A loop tryptophan, followed directly by a cysteine, was the most distinctive residue of the site on the target, a Hyphomicrobiales protein annotated as a Tat (twin-arginine translocation) pathway signal sequence. The binder was a 116-residue nanobody. All structures and binding effects described here were computed, and none should be taken as an experimental finding.

Target sequence: MTTMINRRNFLSLAAAGAAAGMLGVTGFASISGAAEAGAFDRAAFDSALAAGGPVLIDISASWCSTCKAQGAAVAKLVKEPEYAGYTIFVVDYDTQKDIMREFGAQQRSTLIVFKGGAEAGRIVGDTRMDSIETLLAKGV

Starting nanobody sequence: EVQLVESGGGLVQPGRSLTLSCAASGFSISGYDVGWYRQAPGKQRELVAAISGGIPYYADSVKGRFTISRDNAKNSIYLQMNSLRPEDTALYYCAAYGDFDRDDYWGQGTQVTVSS

This is the structural model for those sequences.
């Protein structure tokens, strides 16, 4: 068995985790779900675009201090109700160059917002809260 | 013209040490994240070490053996490689990573060969 939906991972969910995750995943990613988005997955990205909610692509390297600052700003902003619906995908700068090329991105610290299935904006290297909020606002 | 030029590679026996240097010209590395990558024949390029926000990061395969450093006054990036192993044989590149609209810069590489 693994998880339900495949593996449970949905953590076991199972249990308890399931309950909390369920609420957090009412598509909001409340604080923990979408804001801690996992590695980019093509099927999940395509589904998120088709569902019509706002999507953020975060091109990041784990060693990158600018990327960490951007991620912290995004995590804070998506706690606010107007941004809680974001689905966030992380593209790894060091191992997913092919996905970066698909998005036309050449650098880590690139944030790209989609609205209605189409790119609505992007920024590179900017860690200022107001600039990142302006970008996220384009997706909602 | 922007350049990063690596030096210090060579042939060494296992267990020995090398220091790689990377000299930047045409721009100041101050304010850039910097790093070293390597590519062995037939393999993908992989991160060896980086400094971002003043904090060094290392690939698991080199932790405890390699040390990255920078000297902004000399516009240079260094990689001290101790306890070298045959698996460290690769072409080593230095890099400086742009933050805003600037591209990343890469050197042409210096060969390190570790063989008994």

Residues were numbered sequentially along each chain, without an antibody numbering scheme, and all substitutions were in the binder. In the starting model, binder residues D33, L47, A50, S52, Y57 and Y97 surrounded that tryptophan, target W63. Binder D33 and D99 formed salt bridges with target R108, and framework Y37 hydrogen-bonded to target D94.

The first mutant, S52T, altered a CDR2 serine that lay against target W63 and hydrogen-bonded to its backbone and to target S65. Predicted binding was greatly diminished. The mutant could not be placed reliably on the target, suggesting that there was little room for an added methyl group.

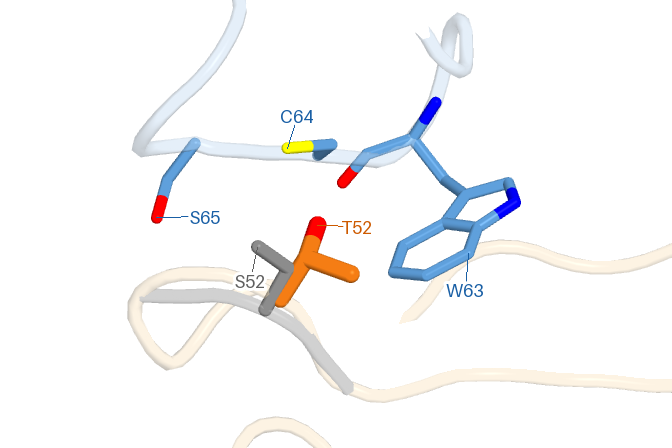
S52T is shown with the old side chain in gray, the new one in orange, and target W63, C64 and S65 in blue. The close-ups each come from a single predicted structure, whose polar contacts are dashed; the text follows the consensus of the predictions, so the two can differ.

Y97L replaced a CDR3 tyrosine that rested against target W63 and Y93. It left the nanobody a stronger predicted binder and was carried forward. In a shifted pose, the leucine kept the W63 contact and made a backbone hydrogen bond to target R108. A smaller hydrophobic side chain may have let the loop settle more favorably.

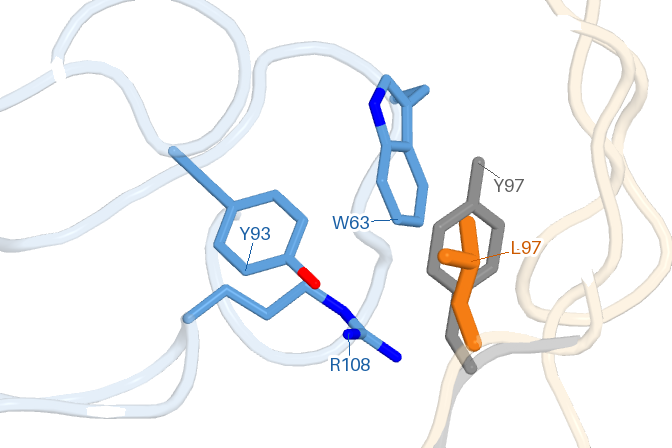
Y97L is shown with target W63, Y93 and R108.

S52W changed the serine that now touched target W63 and C64 and hydrogen-bonded to the backbone and side chain of S65. On this prediction, it would make binding far weaker than in the Y97L design. No dependable pose emerged, probably because an indole could not fit the serine's space.

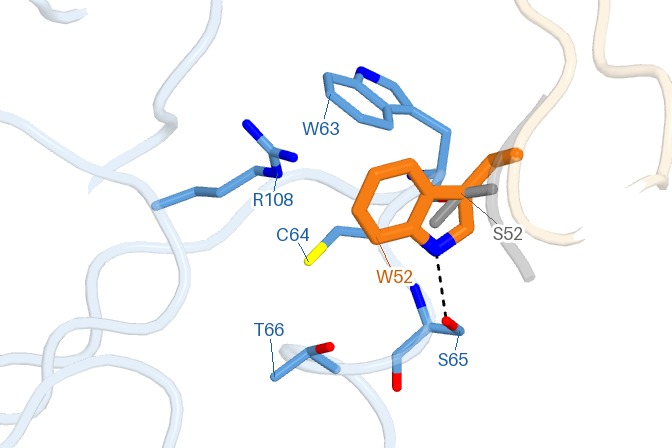
S52W is shown with target W63, C64, S65, T66 and R108.

G98Y+R102T involved CDR3 residues whose backbones hydrogen-bonded to target R108 and Q107, respectively. Modelled binding was diminished by the pair. The pose moved, with Y98 retaining its bond and T102 only grazing Q107. The lost bond may have outweighed a salt bridge regained between binder D99 and target R108, although either substitution could have been responsible.

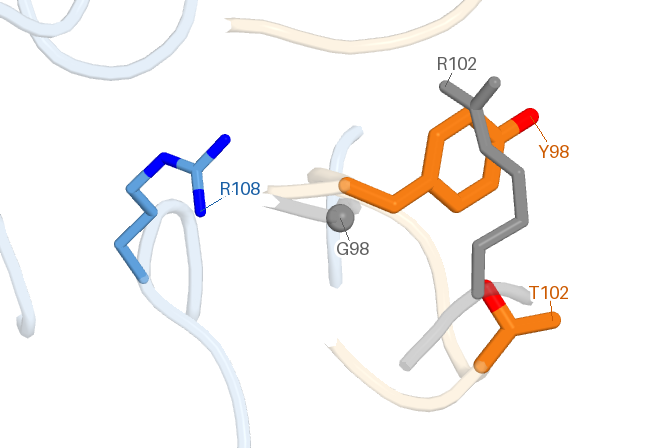
G98Y+R102T is shown with target R108.

S52F+F100A replaced the serine bonded to target S65 and a CDR3 phenylalanine lying against target V124 and G125. The pair left the nanobody a far weaker predicted binder. No reliable complex was obtained. Crowding at position 52 was a plausible cause, but the alanine's effect could not be separated.

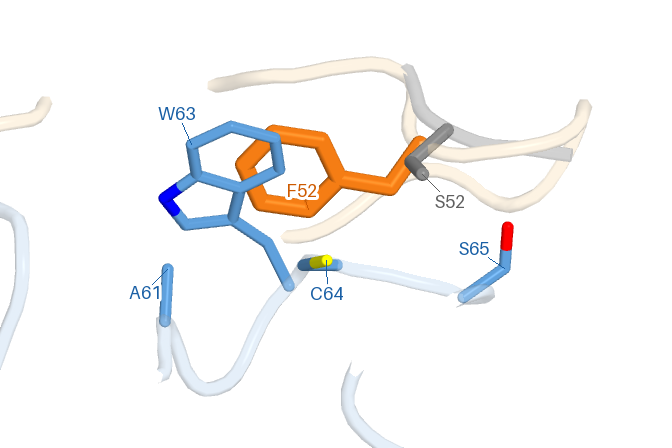
S52F is shown with target A61, W63, C64 and S65.

D33M+S52V changed the same serine together with the CDR1 aspartate that touched target W63 and paired with target R108. On this prediction, binding would be much weaker. The binder's position was again uncertain. Loss of the charge, loss of the hydroxyl and the branching of valine could each have contributed.

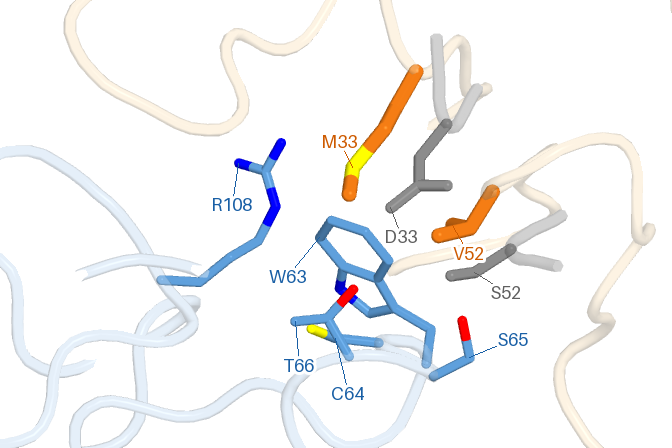
D33M+S52V is shown with target W63, C64, S65, T66 and R108.

Y57R+G98D altered a CDR2 tyrosine resting on target W63 and the glycine bonded to target R108. Predicted binding was diminished. Both contacts survived in a shifted pose, and binder G53 gained a backbone hydrogen bond to target S65, but R57 lay near target K68. Repulsion between these positive charges, or the loss of glycine's flexibility, may have accounted for the decline.

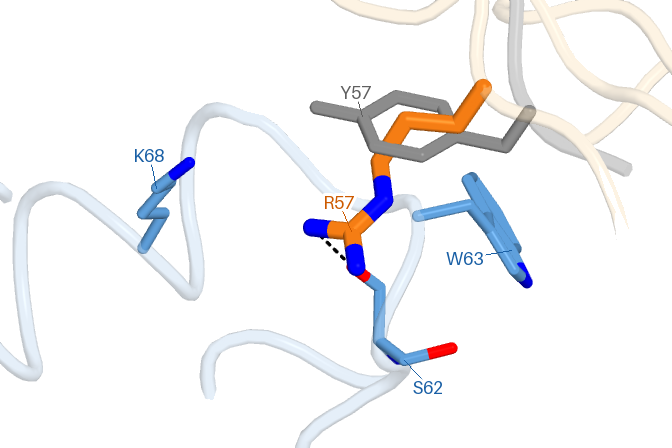
Y57R is shown with target S62, W63 and K68.

D103L replaced a CDR3 aspartate that had no persistent contact with the target. It left the nanobody an about equally good predicted binder, and Y97L alone remained the best design so far. Although the pose moved, the leucine also found no lasting partner, which probably explained the indifference.

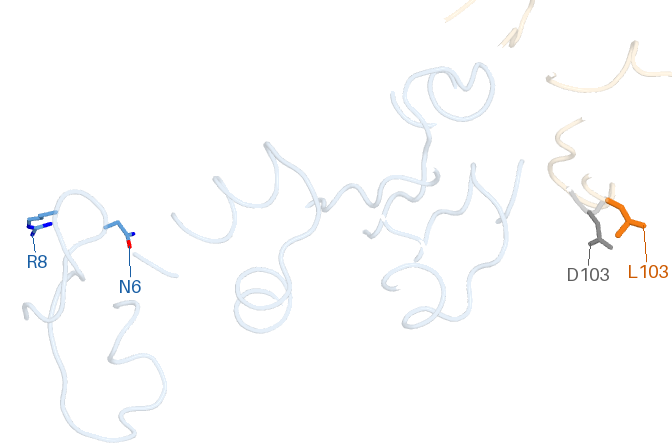
D103L is shown with target N6 and R8.

F27R+D99L changed a CDR1 phenylalanine without stable target contacts and a CDR3 aspartate that now only brushed target Q107 and R108. On this prediction, the pair would make binding stronger, and both substitutions were carried forward. L99 packed against target T66, Q107 and R108, while R27 remained unengaged. As the pose shifted, binder Y57 met target S62, and the backbones of binder G53 and F100 hydrogen-bonded to target S65 and Q107, respectively. Leucine packing against the nonpolar parts of polar residues offered a likely explanation, though neither substitution was tested alone.

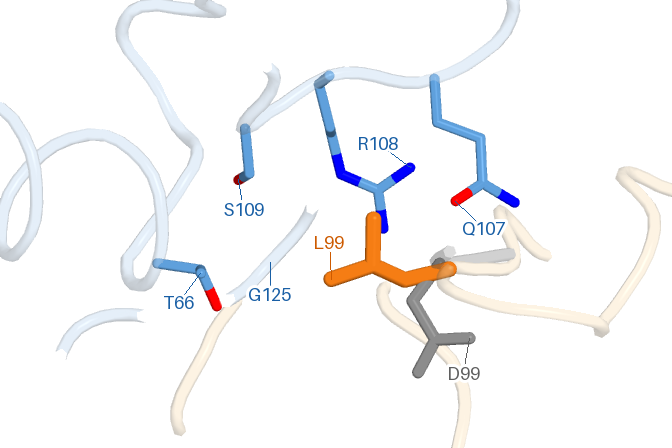
D99L is shown with target T66, Q107, R108, S109 and G125.

L97E was examined at the leucine that touched target W63 and bonded through its backbone to target R108. Computed binding was greatly diminished. The glutamate kept both interactions and hydrogen-bonded to target Y93, but binder Y37 and Y57 lost their packing against target D94 and S62, and binder G53 lost its bond. The new hydrogen bond probably could not repay the cost of shielding a charge from water beside the tryptophan.

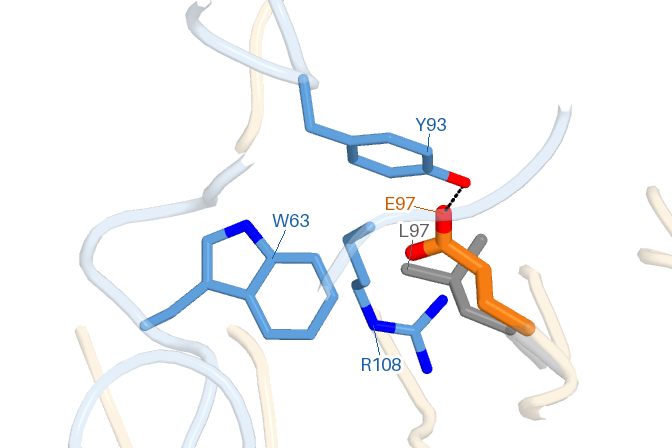
L97E is shown with target W63, Y93 and R108.

L97W replaced the same leucine beside target W63 with a large aromatic residue. It left the nanobody a much weaker binder in the model. The new ring touched target W63 and R108, but binder G98 lost its backbone bond to R108 and binder Y57 lost its hold on target S62. The extra bulk appeared to disturb neighboring interactions, consistent with the earlier preference for leucine over tyrosine.

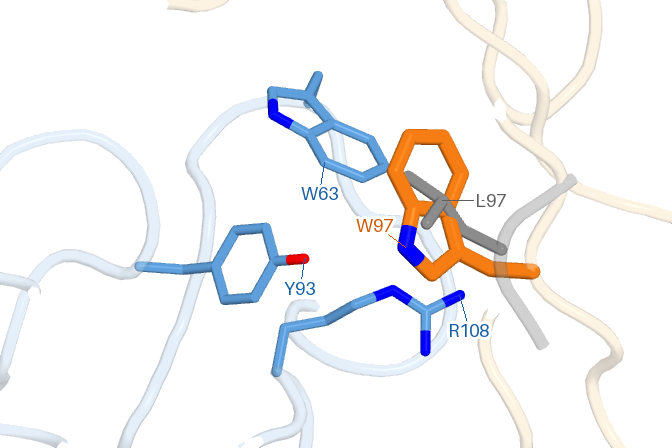
L97W is shown with target W63, Y93 and R108.

G98Y, this time alone, added a side chain to the glycine whose backbone bonded to target R108. On this prediction, it would make binding weaker. The tyrosine's backbone bonded to both target Q107 and R108, but binder L99 no longer packed against Q107. A side chain here may have bent the loop into a less suitable shape.

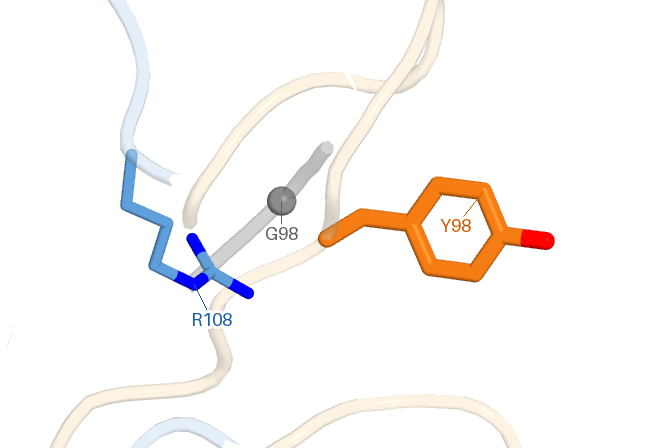
G98Y is shown with target R108.

G98S+L99Y changed that glycine and the leucine lying against target T66, Q107 and R108. Predicted binding was diminished. S98 kept the bond to R108, while Y99 touched T66 and R108 and made a backbone hydrogen bond to target S109. However, Q107 lost both the packing from position 99 and its bond to binder F100, a possible cause that could not be assigned to either substitution.

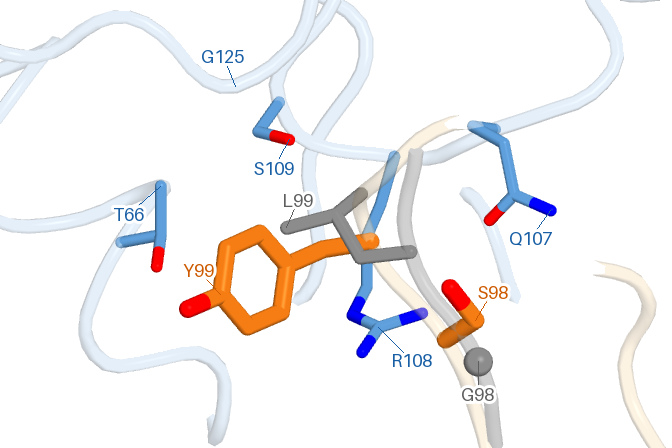
G98S+L99Y is shown with target T66, Q107, R108, S109 and G125.

S52W was then made in the F27R+Y97L+D99L background, where the serine still touched target W63 and C64 and bonded to S65. It left the nanobody a far weaker predicted binder. No trustworthy pose was found, suggesting that the intervening substitutions had created no additional room here.

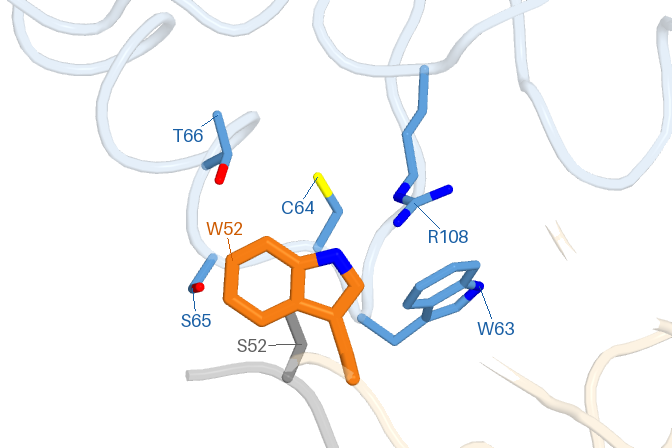
S52W is shown in this background with target W63, C64, S65, T66 and R108.

Y57L removed a tyrosine that lay against target S62 and W63 and hydrogen-bonded to S62. On this prediction, it would make binding much weaker. The leucine retained only the W63 contact, so the reach of the ring and its hydroxyl probably supplied something that hydrophobicity alone could not.

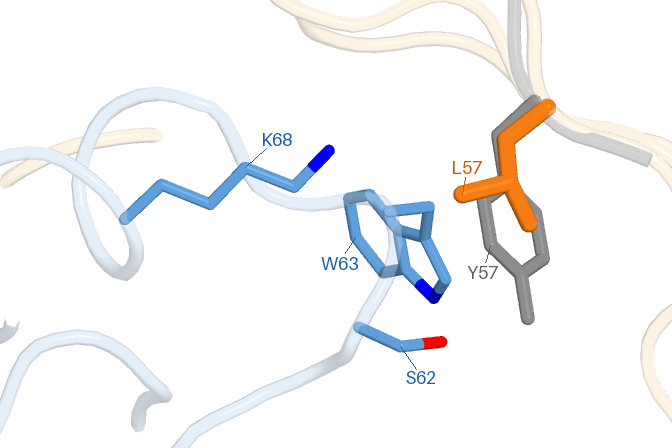
Y57L is shown with target S62, W63 and K68.

F100G was examined at the phenylalanine that touched target G125 and bonded through its backbone to target Q107. Predicted binding was greatly enhanced, and the mutant became the best design so far. The glycine preserved the Q107 bond, binder L99 extended its packing to target S109 and G125, and binder D33 packed against target R108, although binder G53 lost its bond to target S65. Removing the ring apparently freed surface for the neighboring leucine.

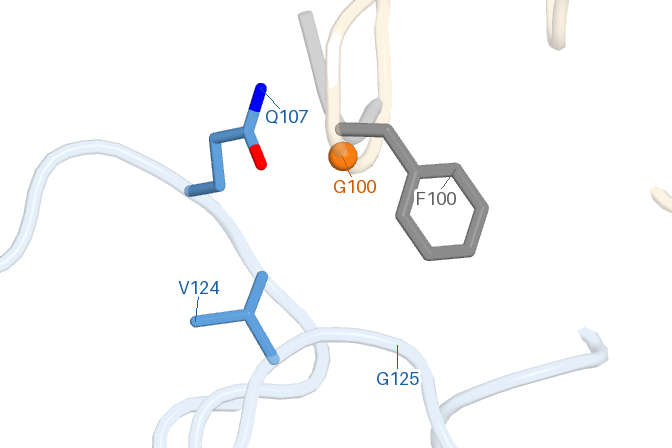
F100G is shown with target Q107, V124 and G125.

L99I exchanged that leucine, now touching target T66, Q107, R108, S109 and G125, for its isomer. It left the nanobody an about equally good predicted binder and was not carried forward. The isoleucine gave up Q107 and G125 but reached target V124, suggesting that this patch accepted either aliphatic shape.

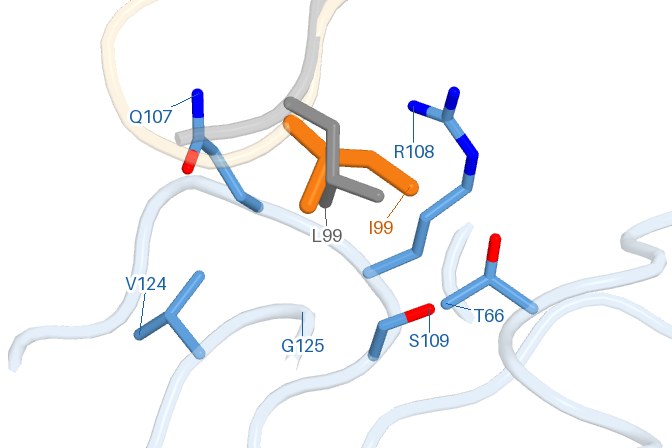
L99I is shown with target T66, Q107, R108, S109, V124 and G125.

The best design overall was F27R+Y97L+D99L+F100G. It was predicted to bind far better than the starting nanobody, and its interface was modelled with confidence.

Final nanobody sequence: EVQLVESGGGLVQPGRSLTLSCAASGRSISGYDVGWYRQAPGKQRELVAAISGGIPYYADSVKGRFTISRDNAKNSIYLQMNSLRPEDTALYYCAALGLGDRDDYWGQGTQVTVSS

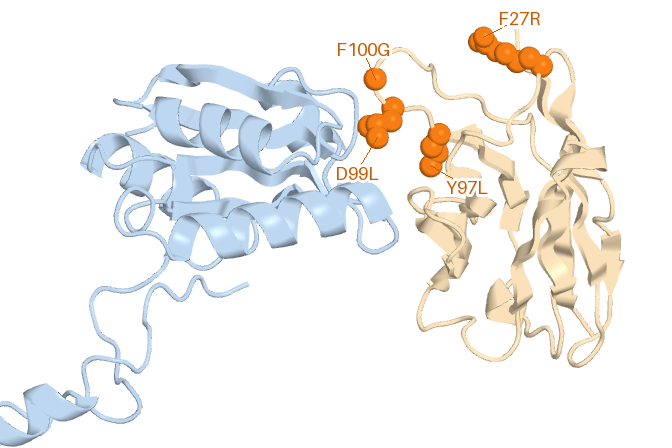
The final complex is shown with the target in pale blue, the binder in pale orange, and the side chains that differ from the start as orange spheres.

Taken together, the predictions favored a binder that surrounded target W63 while holding target Q107 and R108 through CDR3 backbone hydrogen bonds. Around the tryptophan, they favored a small hydrogen-bonding serine at binder position 52, tyrosine at 57 and a medium-sized hydrophobic residue, leucine, at 97. Further along CDR3, they favored leucine or isoleucine at 99, flanked by glycines at 98 and 100. Binder D33, with its salt bridge to target R108, and binder Y37, L47, A50 and R102 completed the interface, although none was varied alone. The predictions disfavored every larger residue tried at 52, leucine at 57, glutamate or a large ring at 97, and phenylalanine at 100, as well as every mutant bearing a side chain at 98.